The target is uncharacterized protein R325 from Acanthamoeba polyphaga mimivirus.

Target sequence: SYVKSDITNKSYLVQNLPNKEEAAHILGIIDKRISILDDYLRENINKFTEYKPYIEQFNNRIKKLTLYENAPDGKYTSFTVDKGKEIALCLRSRKTGQIHDINLVMYVTLHELAHVACPETDHTELFKKIFIFLIKISIDLNIYKHIDYEADPAEYCGLVIDEDLLK

Starting minibinder sequence: IKDNAELYFALEGGKLKILSIKDADGNVLDLDYEEPFPSTDEAAVRAKARELLKENYGEYYDYVKQYRLVDPF

The two are predicted to dock like this:
């Protein structure tokens, strides 16, 4: 079902479950944070000459992004379609059924945004470099808080996130 | 599967995976085909997915009008 977020005044496709308003609210926050990141990178692209082609690709592709909650029976938890035309996010813990903490969802979102920025597919060394870059920028913008998931692993939709790329 | 279908595919762990065909009415045909593919270049991956559809699922080739690359978490 489509549920409106007061954060963005947009409606997001979410699972038709009792906490669907919370799911839409989380997507609204994520969508706003993506916009903050996109604006910053566009305004400051000349500060990041090494990443300039990736920022340009990200800026161009994110303009028409459709953000939504994943289907409950899908093969993948979260994923990007056509390098930024869509991003599907899993929002609900498979252990508790509750909406995941926003910071954890933001980590996964940054992973998918790295795919948007990266000219390669799969999890290449370039992908990892771009992902680390986006993490660092997002921390500076206060839209992500660094968590050492290697020291304190987190469950995400039945997966285990146990890596700290900033180490 | 009806006309104006979309092919979903991904490169994951060095394997090109042909995932599904979805038509405009929401009918989904799950495909479970994969093979090694050494390139991570987006254009090369897209071209290979089109080739594999024609070679392995030729009866659907003319129905598929969009090729949707998936990058999973």
């Amino acid at each position: 079902s489509y549920v409106k977020s007061d954060i963005t005044n947009k409606s997001y496709l979410v699972q038709n479950l009792p906490n669907k308003e919370e799911a839409a609210h989380i997507l609204g926050i994520i969508d706003k944070r993506i916009s903050i990141l996109d604006d910053y990178l566009r305004e400051n692209i000349n500060k990041f000459t090494e990443y300039k082609p990736y920022i340009e690709q990200f800026n161009n592709r994110i303009k028409k992004l459709t953000l939504y909650e994943n289907a409950p029976d899908g093969k993948y938890t979260s994923f990007t379609v056509d390098k930024g035309k869509e991003i599907a996010l899993c929002l609900r813990s498979r252990k508790t059924g509750q909406i995941h903490d926003i910071n954890l969802v933001m980590y996964v979102t940054l992973h998918e945004l790295a795919h948007v920025a990266c000219p390669e597919t799969d999890h290449t060394e370039l992908f990892k470099k771009i992902f680390i870059f986006l993490i660092k920028i997002s921390i500076d913008l206060n839209i992500y808080k660094h968590i050492d998931y290697e020291a304190d692993p987190a469950e995400y939709c039945g997966l285990v996130i146990d890596e700290d790329l900033l180490k | 599967i009806k006309d104006n279908a979309e092919l979903y595919f991904a490169l994951e762990g060095g394997k090109l995976k042909i995932l599904s065909i979805k038509d405009a009415d929401g009918n989904v045909l799950d495909l479970d085909y994969e093979e090694p593919f050494p390139s991570t270049d987006e254009a090369a991956v897209r071209a290979k997915a089109r080739e594999l559809l024609k070679e392995n699922y030729g009866e659907y080739y003319d129905y598929v009008k969009q090729y949707r690359l998936v990058d999973p978490f």

All structures and binding outcomes here are computed predictions, untested by experiment.

Problem: Is Leu11Arg+Pro36Glu+Val70Ile worth making in the starting binder?

Solution: Not for binding; little change is expected, so the starting design remains the baseline, the best so far. In the binder's first strand, Arg11 trades packing against target Thr121 and Asp122 for a salt bridge to Asp122, while binder Gly14 loses its hydrogen bond to that residue. In the last strand, the larger Ile70 adds contact with target Val81. Position 36 stays off the interface. Gains and losses may cancel.

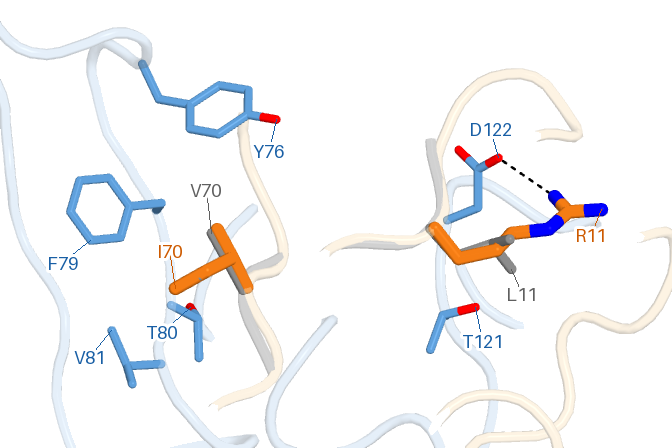
Val70Ile and Leu11Arg near target Tyr76, Phe79, Val81 and Asp122, with old side chains gray, new ones orange and target residues blue. Dashes in these pictures mark polar contacts in a single prediction; a bond that most other predictions lack is treated as absent in the text.

Problem: How does predicted affinity change with Glu12Asp+Pro36Glu+Thr40Asn+Asp41Glu?

Solution: It rises slightly, and this design becomes the baseline. Binder Asp12 keeps the first strand's hydrogen bond to target Tyr76 and adds packing there, despite lying near the like-charged target Asp122. In a binder loop, the Asn40 side chain hydrogen-bonds to the backbone of target Thr121. Positions 36 and 41 make no lasting contact, and no single mutation can be credited.

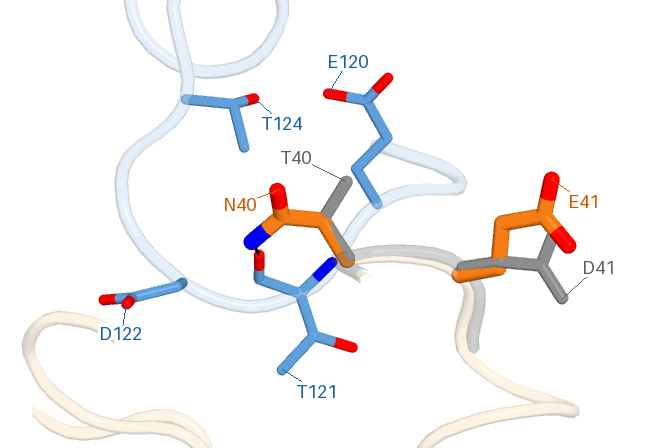
Thr40Asn and Asp41Glu beside target Glu120, Thr121, Asp122 and Thr124.

Problem: What happens to binding in the Asp71Glu+Phe73Leu variant?

Solution: It is predicted to go down, so the baseline stands. In the binder's last strand, Glu71 retains the salt bridge to target Lys83. At the C-terminus, Leu73 still touches target Val108, His111 and Tyr156 but loses phenylalanine's packing against Ser78, Leu159 and Ile161. Poorer filling of this largely hydrophobic pocket may matter alongside the longer acid at 71, though neither mutation need be harmful alone.

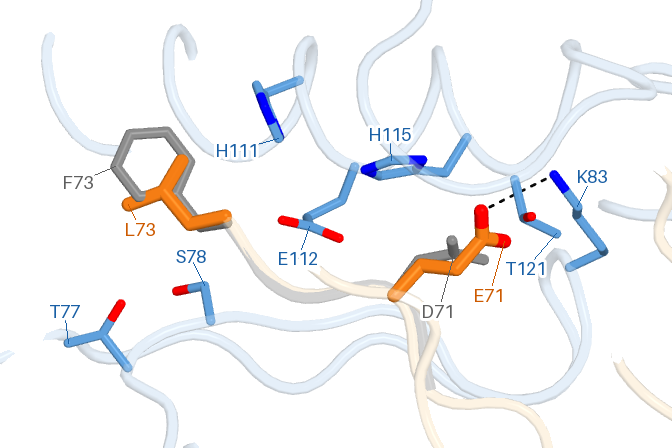
Phe73Leu and Asp71Glu with target Ser78, Lys83, His111 and His115.

Problem: What is the call on Ile1Met+Ile21Leu+Ala43Glu: keep, cut or indifferent?

Solution: Keep; predicted binding improves, making this the baseline. The mutations lie at the binder's N-terminus, in its second strand and in its first helix, and none of these positions steadily touches the target before or after. Binder Asp71 regains a hydrogen bond to target His115 that the starting design has. An indirect effect is possible, but the contacts offer no clear explanation.

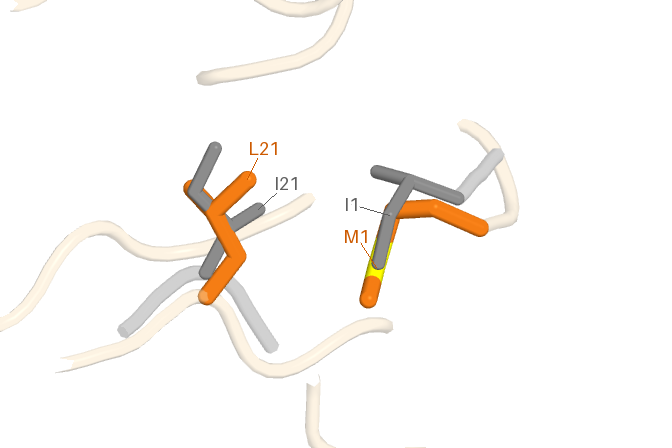
Ile1Met and Ile21Leu, with no target residue close enough to draw.

Problem: Does Ala10Ser+Asn40Thr+Asp71Glu give better affinity than the baseline?

Solution: No, predicted affinity is about equal, and the mutations are dropped. In the first strand, Ser10 gains a hydrogen bond to target Tyr76 as binder Asp12 loses its own. Thr40 makes fewer hydrogen bonds to target Thr121 but preserves the backbone pairing. Glu71 again bridges to target Lys83, suggesting that either acid can serve here.

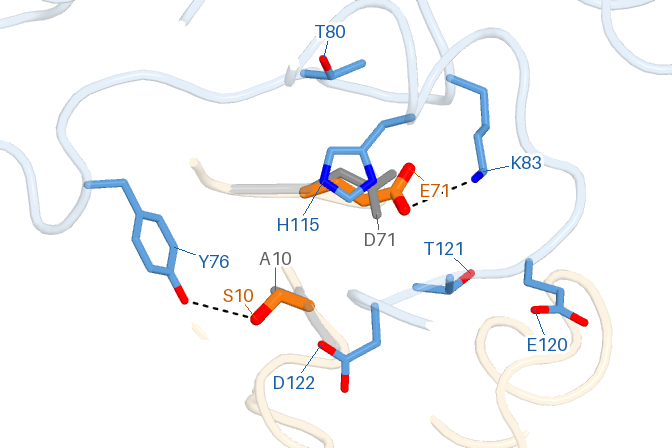
Asp71Glu and Ala10Ser with target Tyr76, Thr80, Lys83 and His115.

Problem: Is Asp12Lys+Val45Leu+Leu69Met worth adopting?

Solution: Probably not; binding is predicted to fall, and the baseline stays. Lys12 gives up the hydrogen bond and packing with target Tyr76. Leu45, in the first helix, now rests against target Thr121, while Met69 preserves leucine's contacts in the last strand. Binder Leu11 and Asn40 both lose contacts with target Thr121. Crowding there, or the looser hold on Tyr76, could be responsible.

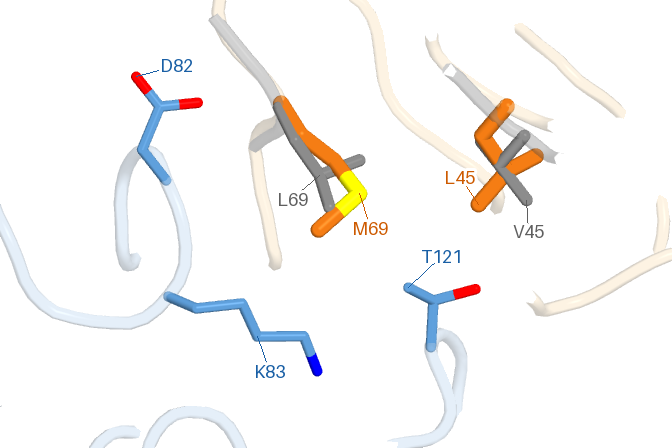
Leu69Met and Val45Leu beside target Asp82, Lys83 and Thr121.

Problem: What change in predicted affinity results from Leu11Asn+Arg68Glu?

Solution: It falls sharply, and the design is discarded. In the baseline, Leu11 lies against target Thr121 and Asp122, while Arg68, in the last strand, forms salt bridges with target Asp82 and Glu86. The mutant cannot be placed reliably, so its contacts are unknown. Glutamate facing two acids would plausibly be repelled, although losing the leucine may also contribute.

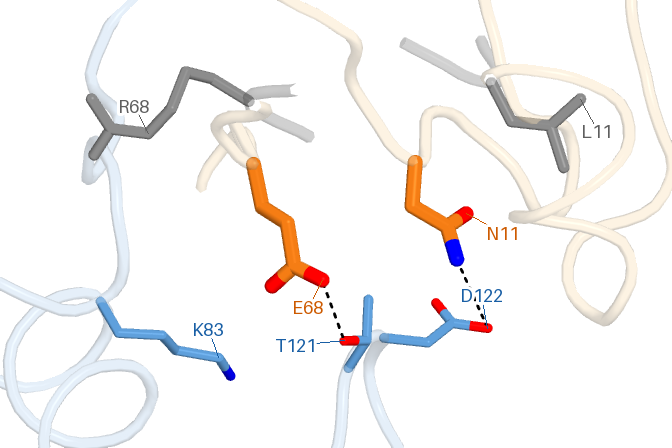
Arg68Glu and Leu11Asn near target Lys83, Thr121 and Asp122, with the old binder overlaid on the new pose.

Problem: What happens to binding with Arg46Lys+Phe73Tyr?

Solution: It is expected to stay put, and the baseline does too. In the first helix, the shorter Lys46 loses arginine's salt bridge to target Asp82. Tyr73 keeps the backbone hydrogen bonds and most pocket contacts, losing target Tyr107 and Tyr156. That salt bridge thus seems dispensable here, and another aromatic ring acceptable.

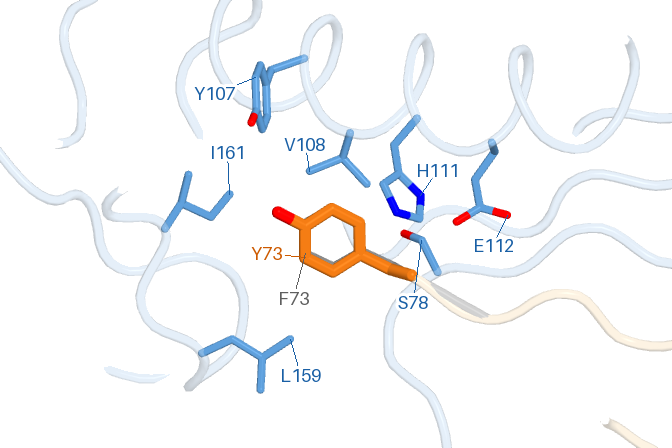
Phe73Tyr among target Tyr107, Val108, His111, Leu159 and Ile161.

Problem: Keep, cut or indifferent: how does Ile18Leu+Gln66Arg rate?

Solution: Keep; modelled binding improves slightly, and both mutations join the baseline. Position 18 is in the binder's second strand and 66 in its last. Neither holds a target contact before or after, so the contacts leave this small gain unexplained.

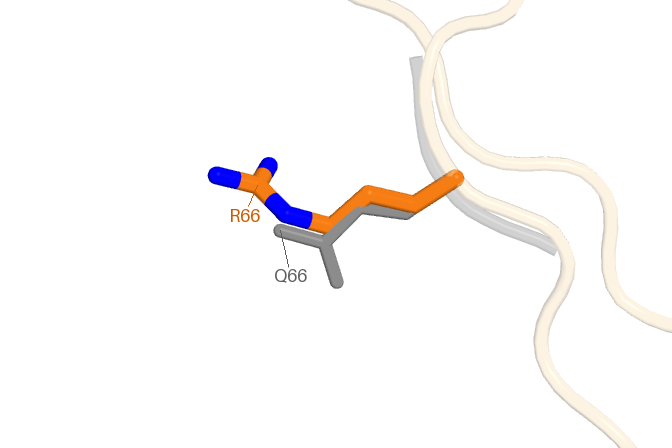
Gln66Arg, with no target residue within drawing range.

Problem: Does Leu52Ala+Lys54Arg+Tyr61Phe improve on the baseline's affinity?

Solution: No, computed affinity is about equal, so nothing carries forward. These positions in the binder's two helices remain off the interface. Elsewhere, binder Glu42 and Val45 pick up packing against target Lys83 and Thr121, respectively, without evident benefit.

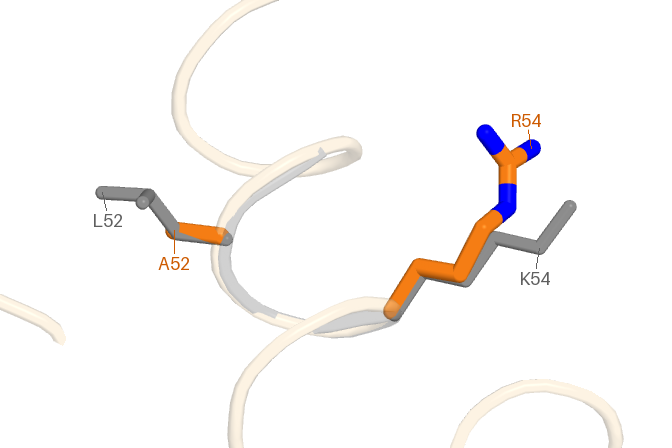
Leu52Ala and Lys54Arg, with no target residue near enough to show.

Problem: Would Tyr8Met+Leu11Thr+Phe73Tyr be worthwhile?

Solution: Not for binding; no real change is expected, and the baseline remains. In the first strand, Met8 loses only a glancing contact with target Val81, while Thr11 adds hydrogen bonds to target Thr121 and the Asp122 backbone. Tyr73 again keeps most pocket contacts. Losses elsewhere, including the bridge from binder Arg68 to target Asp82, may offset the new bonds.

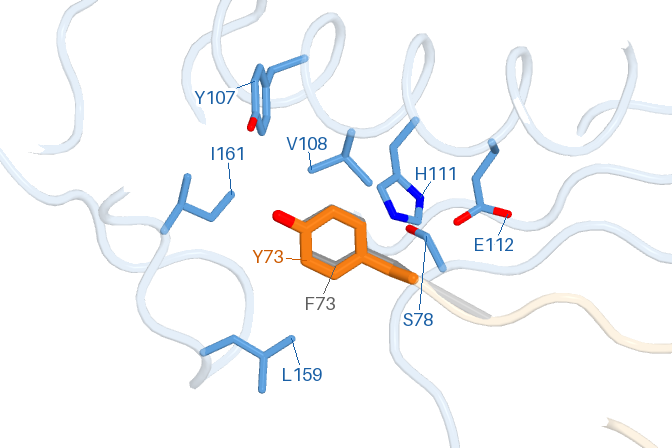
Phe73Tyr with target Ser78, Val108, His111 and Glu112.

Problem: How does predicted affinity respond to Asp12Val+Asp71Ser+Phe73Tyr?

Solution: It falls, leaving the baseline in place. The nonpolar Val12 side chain cannot hydrogen-bond to target Tyr76 and only grazes it. Neutral Ser71 keeps its backbone pairing with target Thr80 but loses the salt bridge to target Lys83. Tyr73 sits as it does in the designs that tolerate it, so positions 12 and 71 are the likelier causes.

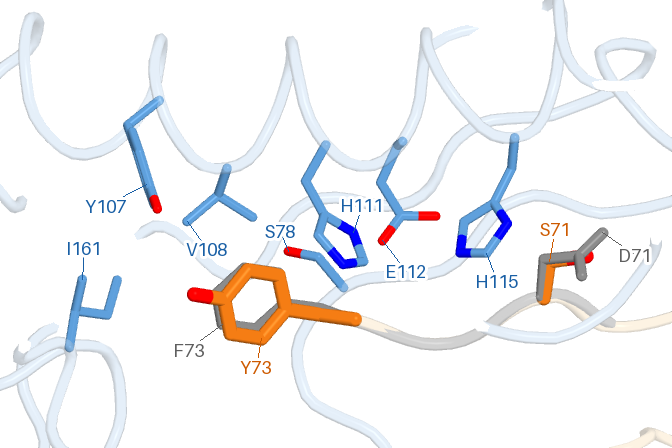
Phe73Tyr and Asp71Ser near target Ser78, His111, Glu112 and His115.

Problem: What happens to binding in the Asp3Glu+Asp32Asn variant?

Solution: It is predicted to stay about level, and the baseline is unchanged. Both positions lie in binder loops with no persistent target contact in either form, which may be why lengthening one acid and neutralizing the other matters little.

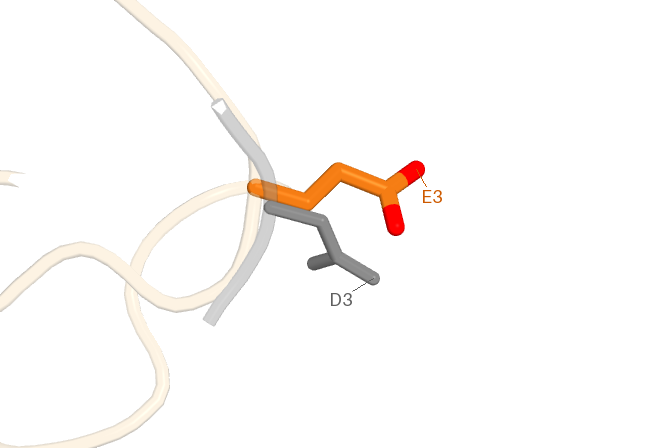
Asp3Glu, with no target residue close enough to appear.

Problem: What is the call on Val70Thr+Asp71His: keep, cut or indifferent?

Solution: Cut; predicted binding worsens greatly. The polar Thr70 still touches target Phe79 but loses Tyr76. His71 keeps the backbone pairing with target Thr80 and forfeits the Lys83 salt bridge. Binder Asp12 and Asn40 also lose hydrogen bonds, and new contacts with target Lys75 apparently cannot compensate. This suggests that the last strand needs suitable side chains as well as backbone pairing, though the two mutations cannot be separated.

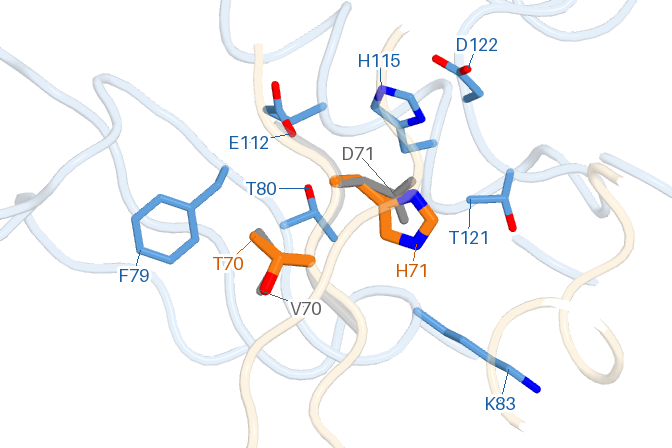
Asp71His and Val70Thr with target Phe79, Thr80, Lys83 and His115.

Problem: Does Asp12Glu+Asn40Thr give better affinity than the baseline has?

Solution: No, modelled affinity is about equal, so the baseline is retained. Both mutations restore starting residues. Glu12 bonds to and packs against target Tyr76 as aspartate does. Thr40 keeps the backbone pairing with target Thr121, losing a side-chain hydrogen bond there and contact with target Glu120. Asp12 and Asn40 therefore seem unnecessary in this setting, despite arriving in a slightly improved design.

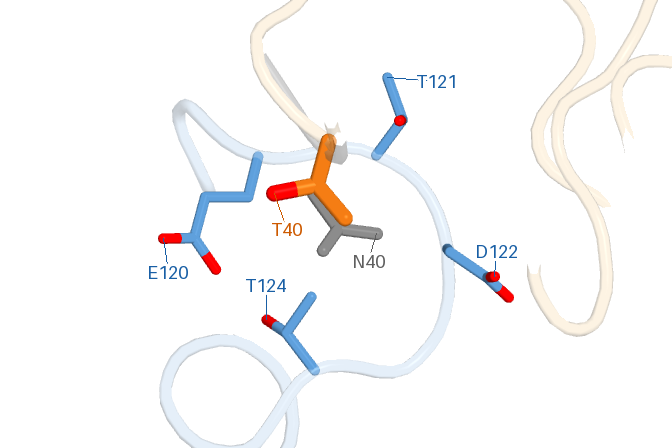
Asn40Thr beside target Glu120, Thr121, Asp122 and Thr124.

Problem: Is Asp12Glu+Asn56His+Tyr67Phe+Phe73Leu worth making?

Solution: Not for binding; the prediction is essentially flat, and the baseline holds. Glu12 maintains the contacts with target Tyr76, His56 in the first helix stays off the interface, and Phe67 in the last strand only brushes target Asp82, as tyrosine does. Leu73 again touches less of the pocket, while binder Pro72 gains a backbone hydrogen bond to target His115. Any cost of leucine at 73 apparently depends on the accompanying mutations.

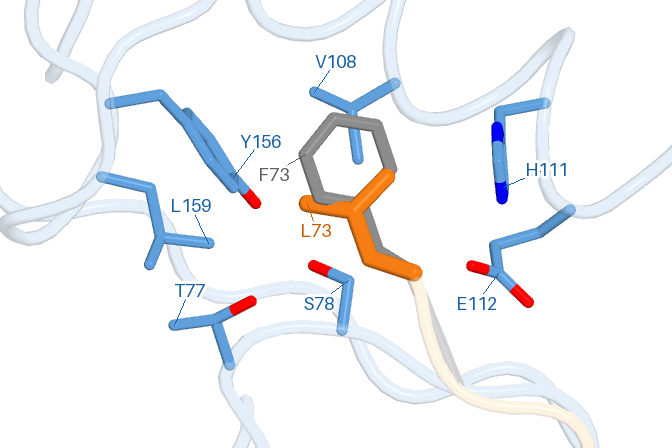
Phe73Leu among target Ser78, Val108, His111, Tyr156 and Leu159.

The best design overall carries Ile1Met+Glu12Asp+Ile18Leu+Ile21Leu+Pro36Glu+Thr40Asn+Asp41Glu+Ala43Glu+Gln66Arg. It is predicted to bind far better than the start, with a confidently modelled interface.

Final sequence: MKDNAELYFALDGGKLKLLSLKDADGNVLDLDYEEEFPSNEEEAVRAKARELLKENYGEYYDYVKRYRLVDPF

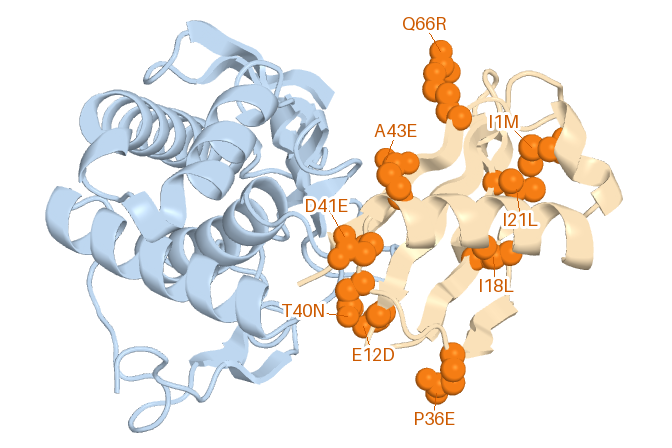
The final complex, with the target pale blue, the binder pale orange and side chains that differ from the start as orange spheres.

The predictions favor a binder whose residues 69, 71 and 73 pair backbone to backbone with target Asp82, Thr80 and Ser78. Along that stretch, they favor arginine at 68 facing target Asp82 and Glu86, valine or isoleucine at 70 against target Tyr76 and Phe79, and an acid at 71 for target Lys83. Phenylalanine at 73 contacts the pocket most fully; tyrosine is tolerated, and leucine only sometimes.

Supporting contacts come from an acid at 12 against target Tyr76, and from asparagine or threonine at 40 paired with target Thr121. Position 11 accepts leucine, arginine or threonine. Changes off the interface also deserve attention, since they bring predicted gains that direct contacts do not explain.

Although the evidence comes from combined mutations, the predictions argue against reversing the charge at 68, making 70 polar, or removing the acid at 12 or 71.